The target was a ferric uptake regulator family protein from Rheinheimera. Its binding site combined a strand available for backbone pairing with a neighbouring helix and several loops.

Target sequence: MTKNRKQVMALLQTKNTAMSAYEVIAAMQQEYDVNLHPMAAYRALDFLLQMHCVLHLRTINKFLYIDGQQHCFWQVFICDNCRQIEKYPLPATIARPMLQHTGSAFQTKDLHIELHGLCKNCCDVPHT

The starting design was a 64-residue minibinder: MSRELKSYSYSYEDGYVNIPFEFENGIRLTVGLEAPVVTEEEIEELAEEIKEYAEAYLEYLEEQ

Backbone model:
């Protein structure tokens, strides 16, 4: 794995939050003094996706580090107000039937769920 | 407030299919799938299959 790919993965892992490609480019400059070209950033992120080290949250176009040692599927909660992101293992009773049915007919290989709503902090505050 | 499905759509890019579902009660969920060989015609069939599982997922959430 190249130096840039290792650095990008370390940023995603250390920040413990989702980052856009733009945020990765900025962080690479700030933390490593590396001017990463946008195409190089996308190539690094695509490599990490293929290695199942990151999840691409396409509803917000951000990338989230996932521990490759956990062999599970993910559900991701995204707060519409504060943009807090929480990830939880998706129960096999939900994920397995979905993947098994689509895998045979459509050759699907992986899945995740993105759920949009309000987090506990944003939901518990009167603001209507 | 009903969890009846209001609408869904789909998108496909770089071997990934995203199927956002919007429900009458305002709940929004998206199923993302790695499907590198799916064709455009197959994406509609895939989305219809996933719709049933998205409804099952909402039932699971209500039990939590």
């Amino acid at each position: 794995m190249t130096k840039n790919r290792k650095q990008v993965m370390a940023l995603l892992q250390t920040k413990n939050t989702a980052m856009s490609a733009y945020e990765v480019i900025a962080a690479m400059q700030q933390e490593y003094d590396v001017n990463l070209h946008p195409m190089a950033a996308y190539r690094a992120l695509d490599f990490l996706l293929q290695m199942h080290c990151v999840l691409h949250l396409r509803t917000i176009n951000k990338f989230l580090y996932i521990d490759g040692q956990q062999h599970c599927f993910w559900q991701v909660f995204i707060c519409d107000n504060c943009r807090q992101i929480e990830k939880y293992p998706l129960p096999a009773t939900i994920a397995r039937p979905m993947l098994q049915h689509t895998g045979s007919a459509f050759q699907t290989k992986d899945l995740h769920i993105e759920l949009h709503g309000l987090c506990k902090n944003c939901c518990d505050v009167p603001h209507t | 407030m009903s969890r009846e499905l209001k609408s869904y759509s789909y998108s496909y890019e770089d071997g990934y299919v995203n199927i956002p579902f919007e429900f009458e009660n305002g709940i929004r969920l998206t199923v993302g799938l790695e499907a590198p060989v799916v064709t455009e015609e197959e994406i509609e069939e895939l989305a219809e299959e996933i719709k049933e599982y998205a409804e099952a997922y909402l039932e699971y959430l209500e039990e939590q």

The binder's fourth strand paired with the target strand running from K109 to H116, while its helix lay across target I94, M98 and F106. All structures and binding outcomes here came from computation rather than measurement.

The first round tried V31S; think of it as a large downgrade to predicted binding. Binder V31, on the pairing strand, had only grazed target M98, H112 and I113, yet the serine variant could not be placed reliably. Such light contacts hardly explained the loss, though the valine may have supported the hydrophobic core.

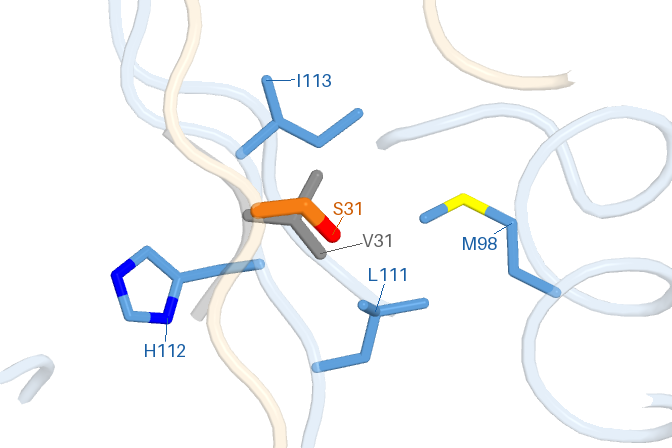
V31S, with the old side chain in gray, the new one in orange, and target M98, L111, H112 and I113 in blue. Each close-up shows one of several predicted models, with close polar atoms joined by dashes; the text follows the consensus of the predictions, so the two can differ.

Under V31N+E34L+Y57N, predicted affinity fell steeply, and no trustworthy complex emerged. Binder E34 had paired with target K109 and D110, while Y57 had reached from the binder helix to hydrogen-bond with target Q75 and nestle among L90, I94 and I113. Losing that ring was plausibly costly, but its effect was not isolated.

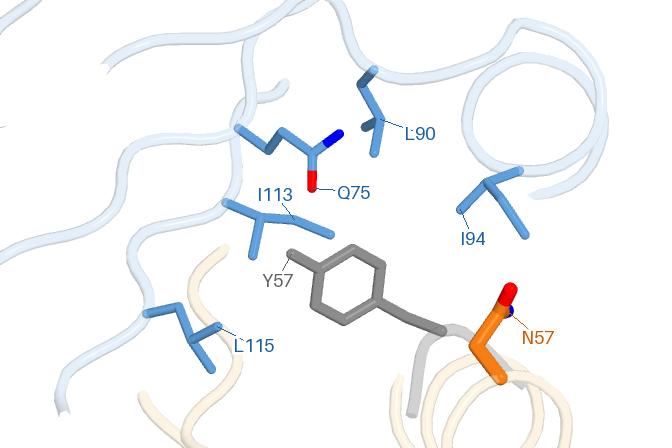
Y57N, overlaid on the earlier pose, near target Q75, L90, I94 and I113.

Modelled binding after E34Y+A35Q+Y60H was far worse than for the starting design, still the best so far. Tyrosine 34 touched target D110 but lacked the glutamate's backbone hydrogen bonds, and the adjacent glutamine only brushed target Q107. Histidine 60 kept target I94 but lost Q75 and P91. Both strand and helix appeared to have loosened at their ends.

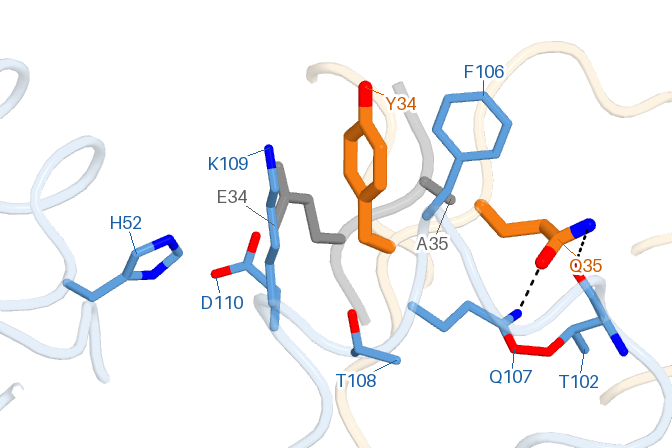
E34Y+A35Q beside target F106, Q107, K109 and D110.

The A35Q+V38A+L46Y change did not appreciably alter predicted affinity. In the binder's loop, glutamine 35 gained contact with target F106 as position 38 gave it up. Tyrosine 46, on the helix, also met F106 and hydrogen-bonded to the backbone of target M98. Gains and losses may have cancelled, and the edits were not kept.

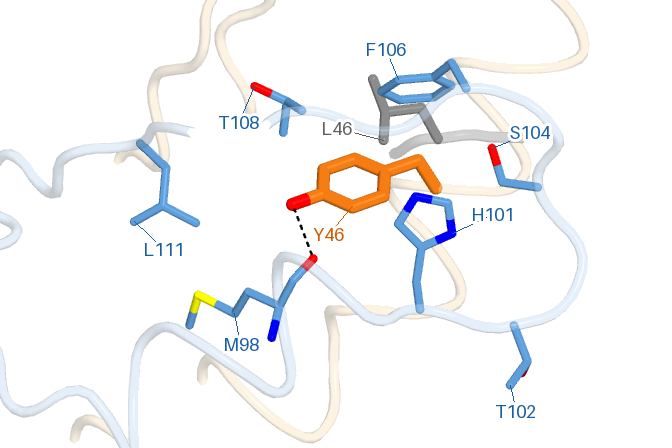
L46Y among target M98, H101, T102 and F106.

Computed binding strength for E45R seemed level with the start. Either side chain at this helix position leaned against target F106, suggesting that the contact depended little on charge.

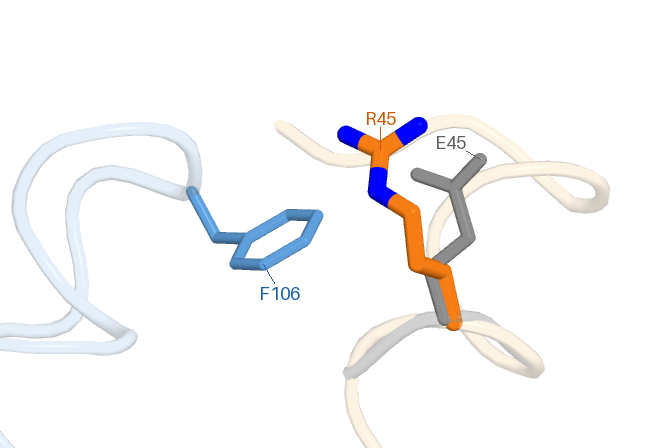
E45R next to target F106.

Next came R28T+G32H+P36K, best thought of as neutral for predicted binding. Threonine 28 preserved backbone pairing with target H116 but surrendered the salt bridge to target D80. Histidine 32 added side-chain contact with target R58 and H112, perhaps in compensation, and loop position 36 moved from target K109 to F106 and Q107.

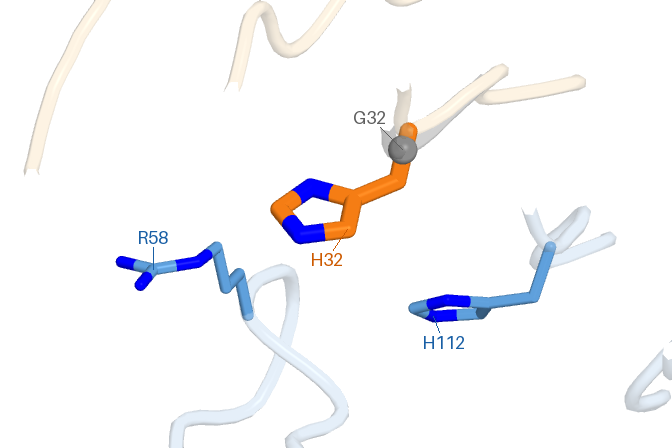
G32H beside target R58 and H112.

Under I50L, expected affinity went down. Isoleucine had reached both M98 and T102 on the target helix, whereas leucine reached only M98, and binder E34 lost its pairing with target K109. With size and hydrophobicity so similar, side-chain shape was the likely difference.

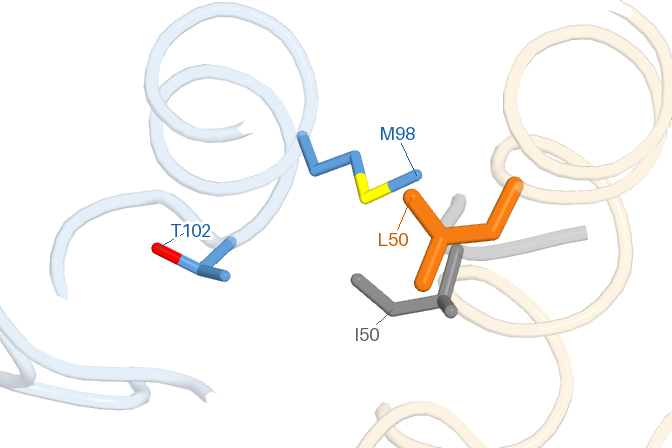
I50L facing target M98 and T102.

Predicted binding after L33K+V37M+Y53T was much worse than that of the start. Lysine 33 hydrogen-bonded to the backbone of target M98 but brought a charge against hydrophobic target L111. Position 37 let go of target Q107, and threonine 53 lost the tyrosine's reach to target P97 and H101. Either burying a charge or removing the ring could have been costly.

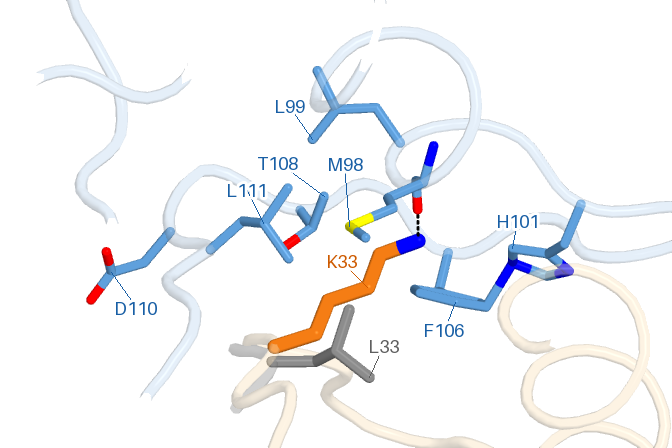
L33K near target M98, T108 and L111.

Within the binder, the G32I change increased predicted affinity. Glycine had offered only backbone pairing with target H112. Isoleucine retained that and rested against target R58, H112 and E114, while binder N18 gained a hydrogen bond to the same arginine. A beta-branched residue suits a strand, and this one probably also covered the nonpolar parts of those polar side chains. This became the best design so far, and G32I was carried forward.

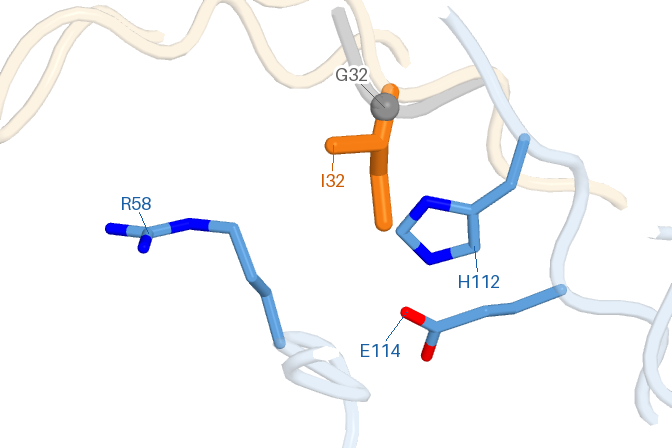
G32I with target R58, H112 and E114.

Modelled binding strength for L29K seemed far lower than for the G32I design. Leucine had extended from the pairing strand to target I113 and L115; lysine retained only L115, and hydrogen bonds to target R58, Q75 and H101 disappeared elsewhere. This hydrophobic patch apparently accommodated a polar group poorly.

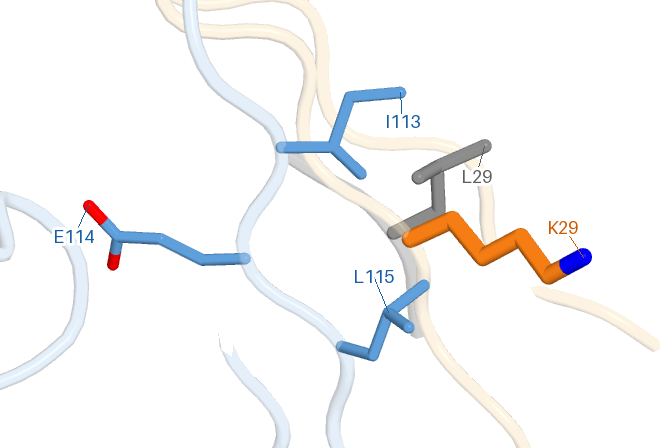
L29K opposite target I113, E114 and L115.

Think of the following round, R28K+L29E+L46F, as a severe downgrade to predicted binding. There was no dependable pose to inspect. Glutamate in place of the leucine facing target I113 and L115 was a natural suspect, although disturbing the contacts of binder R28 with target D80, or binder L46 with target F106, could also have contributed.

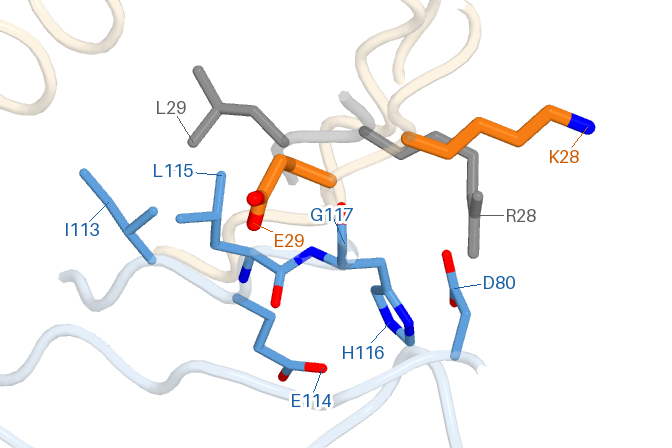
R28K+L29E, overlaid on the earlier pose, near target D80, I113, L115 and H116.

Under L29Q+E34Q+A35N, computed affinity dropped sharply. Glutamine 29 lost target I113, glutamine 34 lost backbone pairing with target K109, and asparagine 35 settled against target F106. Every polar replacement of binder L29, charged or not, had accompanied a large decline, though only lysine was tested alone.

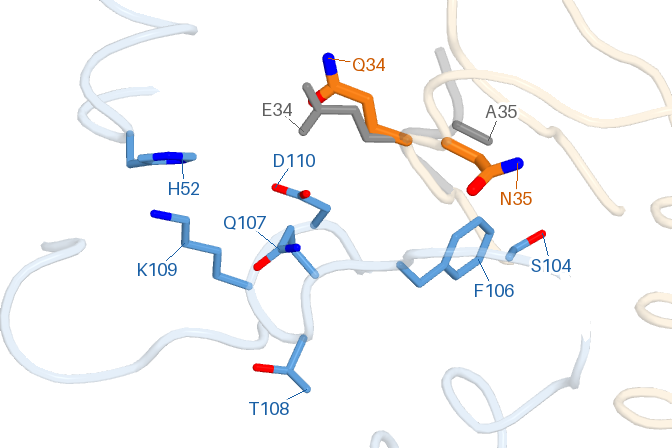
E34Q+A35N alongside target F106, K109 and D110.

Predicted binding after I50H+A56K+Y60W was better than that of the best design so far. Histidine 50 stayed against target M98 and added a hydrogen bond to its backbone. Tryptophan 60 gave up the hydrogen bond to target Q75 but spread its larger ring over that residue and target P91 and I94. Position 56 made no lasting contact before or after, and binder E49 gained a hydrogen bond to target H101. No single edit could be credited, and all three were carried forward.

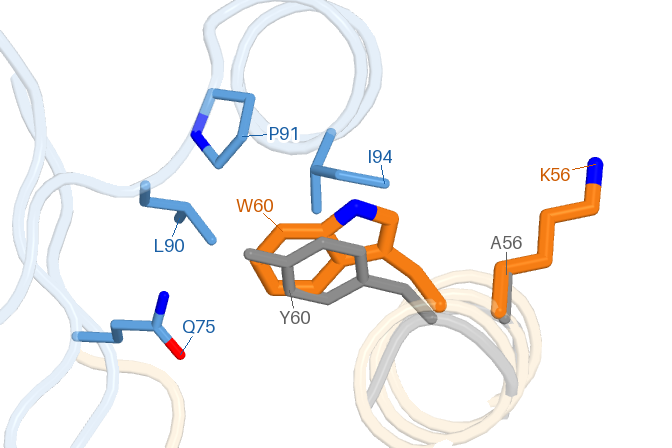
Y60W+A56K with target Q75, L90, P91 and I94.

Within this new binder, Y53H left expected affinity about the same and was not kept. Histidine reproduced the tyrosine's contacts with target P97 and M98, including the hydrogen bond to the proline's backbone, so a smaller ring bearing a donor seemed sufficient.

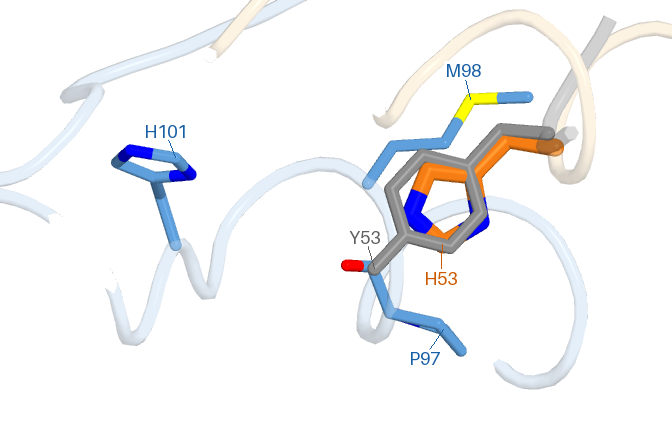
Y53H facing target P97, M98 and H101.

Computed binding strength for S7I+Y16R+E49I seemed far lower than for the best design so far. Position 7 stayed off the interface, while isoleucine 49 touched target H101 and T102 without the glutamate's hydrogen bond. Arginine 16 replaced a ring against target R58, and binder D14 lost its salt bridge there. Charge repulsion and the missing hydrogen bond were both plausible causes.

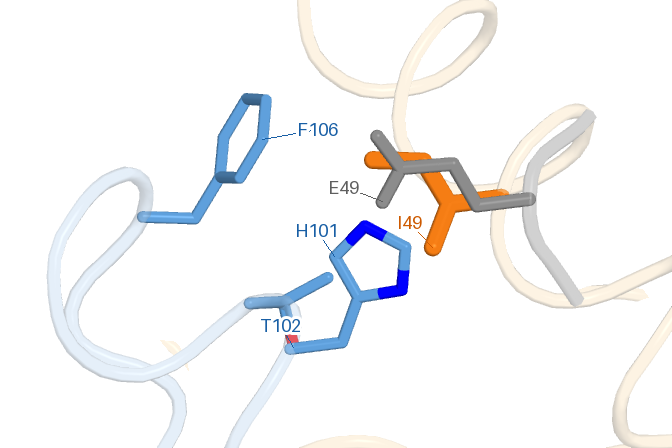
E49I near target H101, T102 and F106.

E34K+A35E+E42Y can be thought of as neutral for modelled binding. Lysine 34 removed a like-charge encounter with target D110 but lost backbone pairing with target K109, possibly an even trade. Glutamate 35 hardly engaged the target, and position 42 shifted from target F106 to H101. None of these edits was retained.

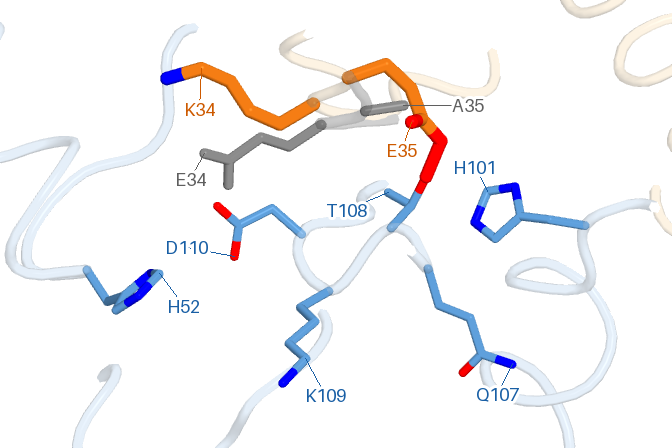
E34K+A35E with target H101, K109 and D110.

Under L46Q, predicted affinity held steady. Glutamine maintained the leucine's contacts with target H101 and F106 and hydrogen-bonded to the histidine, but binder E49 lost its own bond to that residue. One partner seemed to have replaced another, and the leucine stayed.

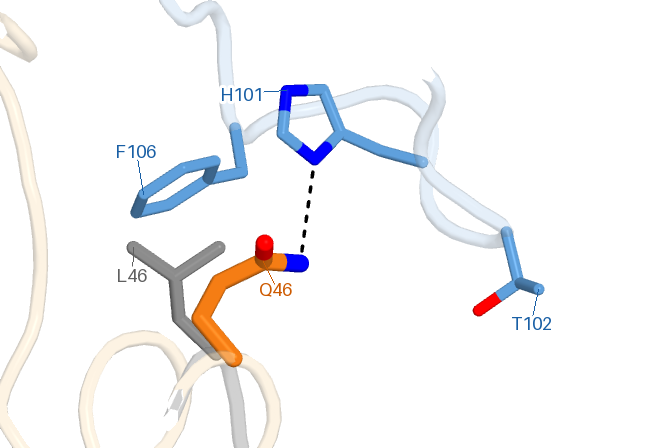
L46Q beside target H101, T102 and F106.

Expected binding after T30Y+E34G+W60E was worse than that of the best design so far. Tyrosine 30 extended the threonine's side-chain contact from target T59 to E114 and H116, and glycine 34 preserved the strand pairing. Glutamate 60, however, only skimmed target I94, having lost Q75 and P91. The missing tryptophan was the most visible explanation, though not a proven one.

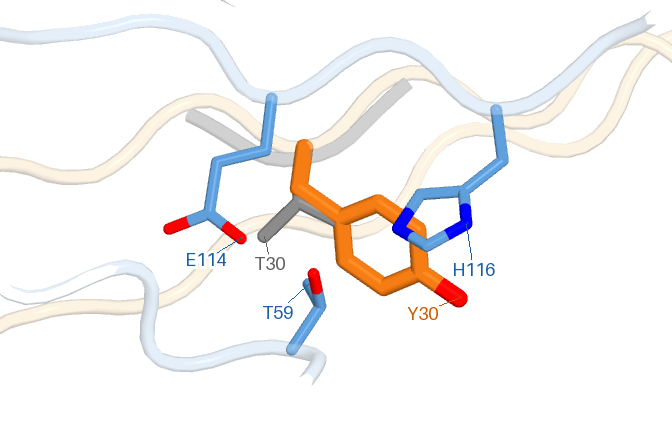
T30Y with target T59, E114 and H116.

The I27K+R28E+E49K change decreased the binder's predicted affinity. Glutamate 28 kept its backbone pairing but put a negative charge near target D80, where a salt bridge had been. Lysine 49 lacked the hydrogen bond to target H101, and position 27 lost its faint contact with target L115 and H116. The charge reversal at 28 probably contributed, but the edits could not be separated.

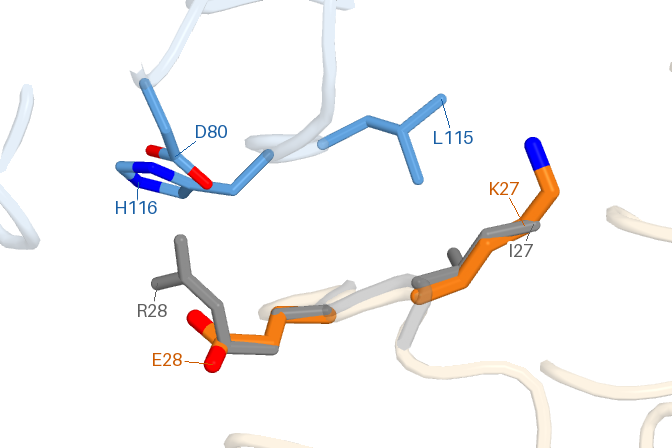
R28E+I27K near target D80, L115 and H116.

The best design overall carried G32I+I50H+A56K+Y60W, had a confidently modelled interface, and was predicted to bind better than the start.

Final sequence: MSRELKSYSYSYEDGYVNIPFEFENGIRLTVILEAPVVTEEEIEELAEEHKEYAEKYLEWLEEQ

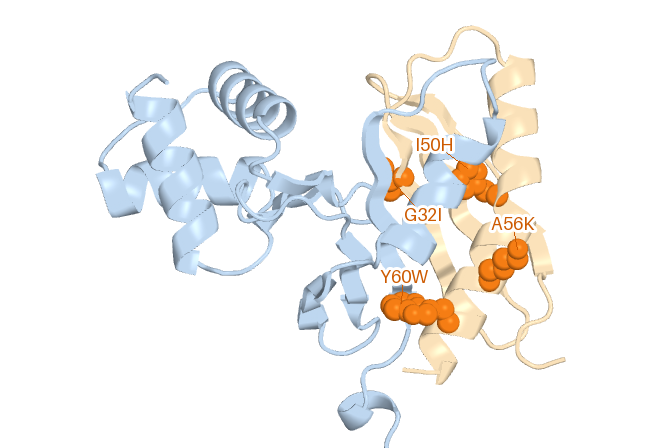
The final complex, with the target in pale blue, the binder in pale orange, and side chains that differ from the start as orange spheres.

The predictions favored a binder strand paired along target K109 to H116, with hydrophobic side chains at binder positions 29, 31 and 33 facing target M98, L111, I113 and L115. On the strand's other face, isoleucine at 32, against target R58, H112 and E114, gave the only gain traced to one edit. Complementary charges flanked this core, with binder R28 meeting target D80, and binder E13 and D14 meeting target R58.

Along the binder helix, the preferred design had large aromatics at 57 and 60 over target I94, a hydrogen-bonding ring at 53 beside target P97, histidine at 50 against target M98, and glutamate at 49 for target H101. Binder positions 45 and 46 were more forgiving. The predictions argued most directly against polar residues at 29 or 31 and leucine at 50. On the weaker evidence of combined edits, they also discouraged a charge at 33, small polar replacements for the helix's aromatics, and like charges beside target R58 or D80.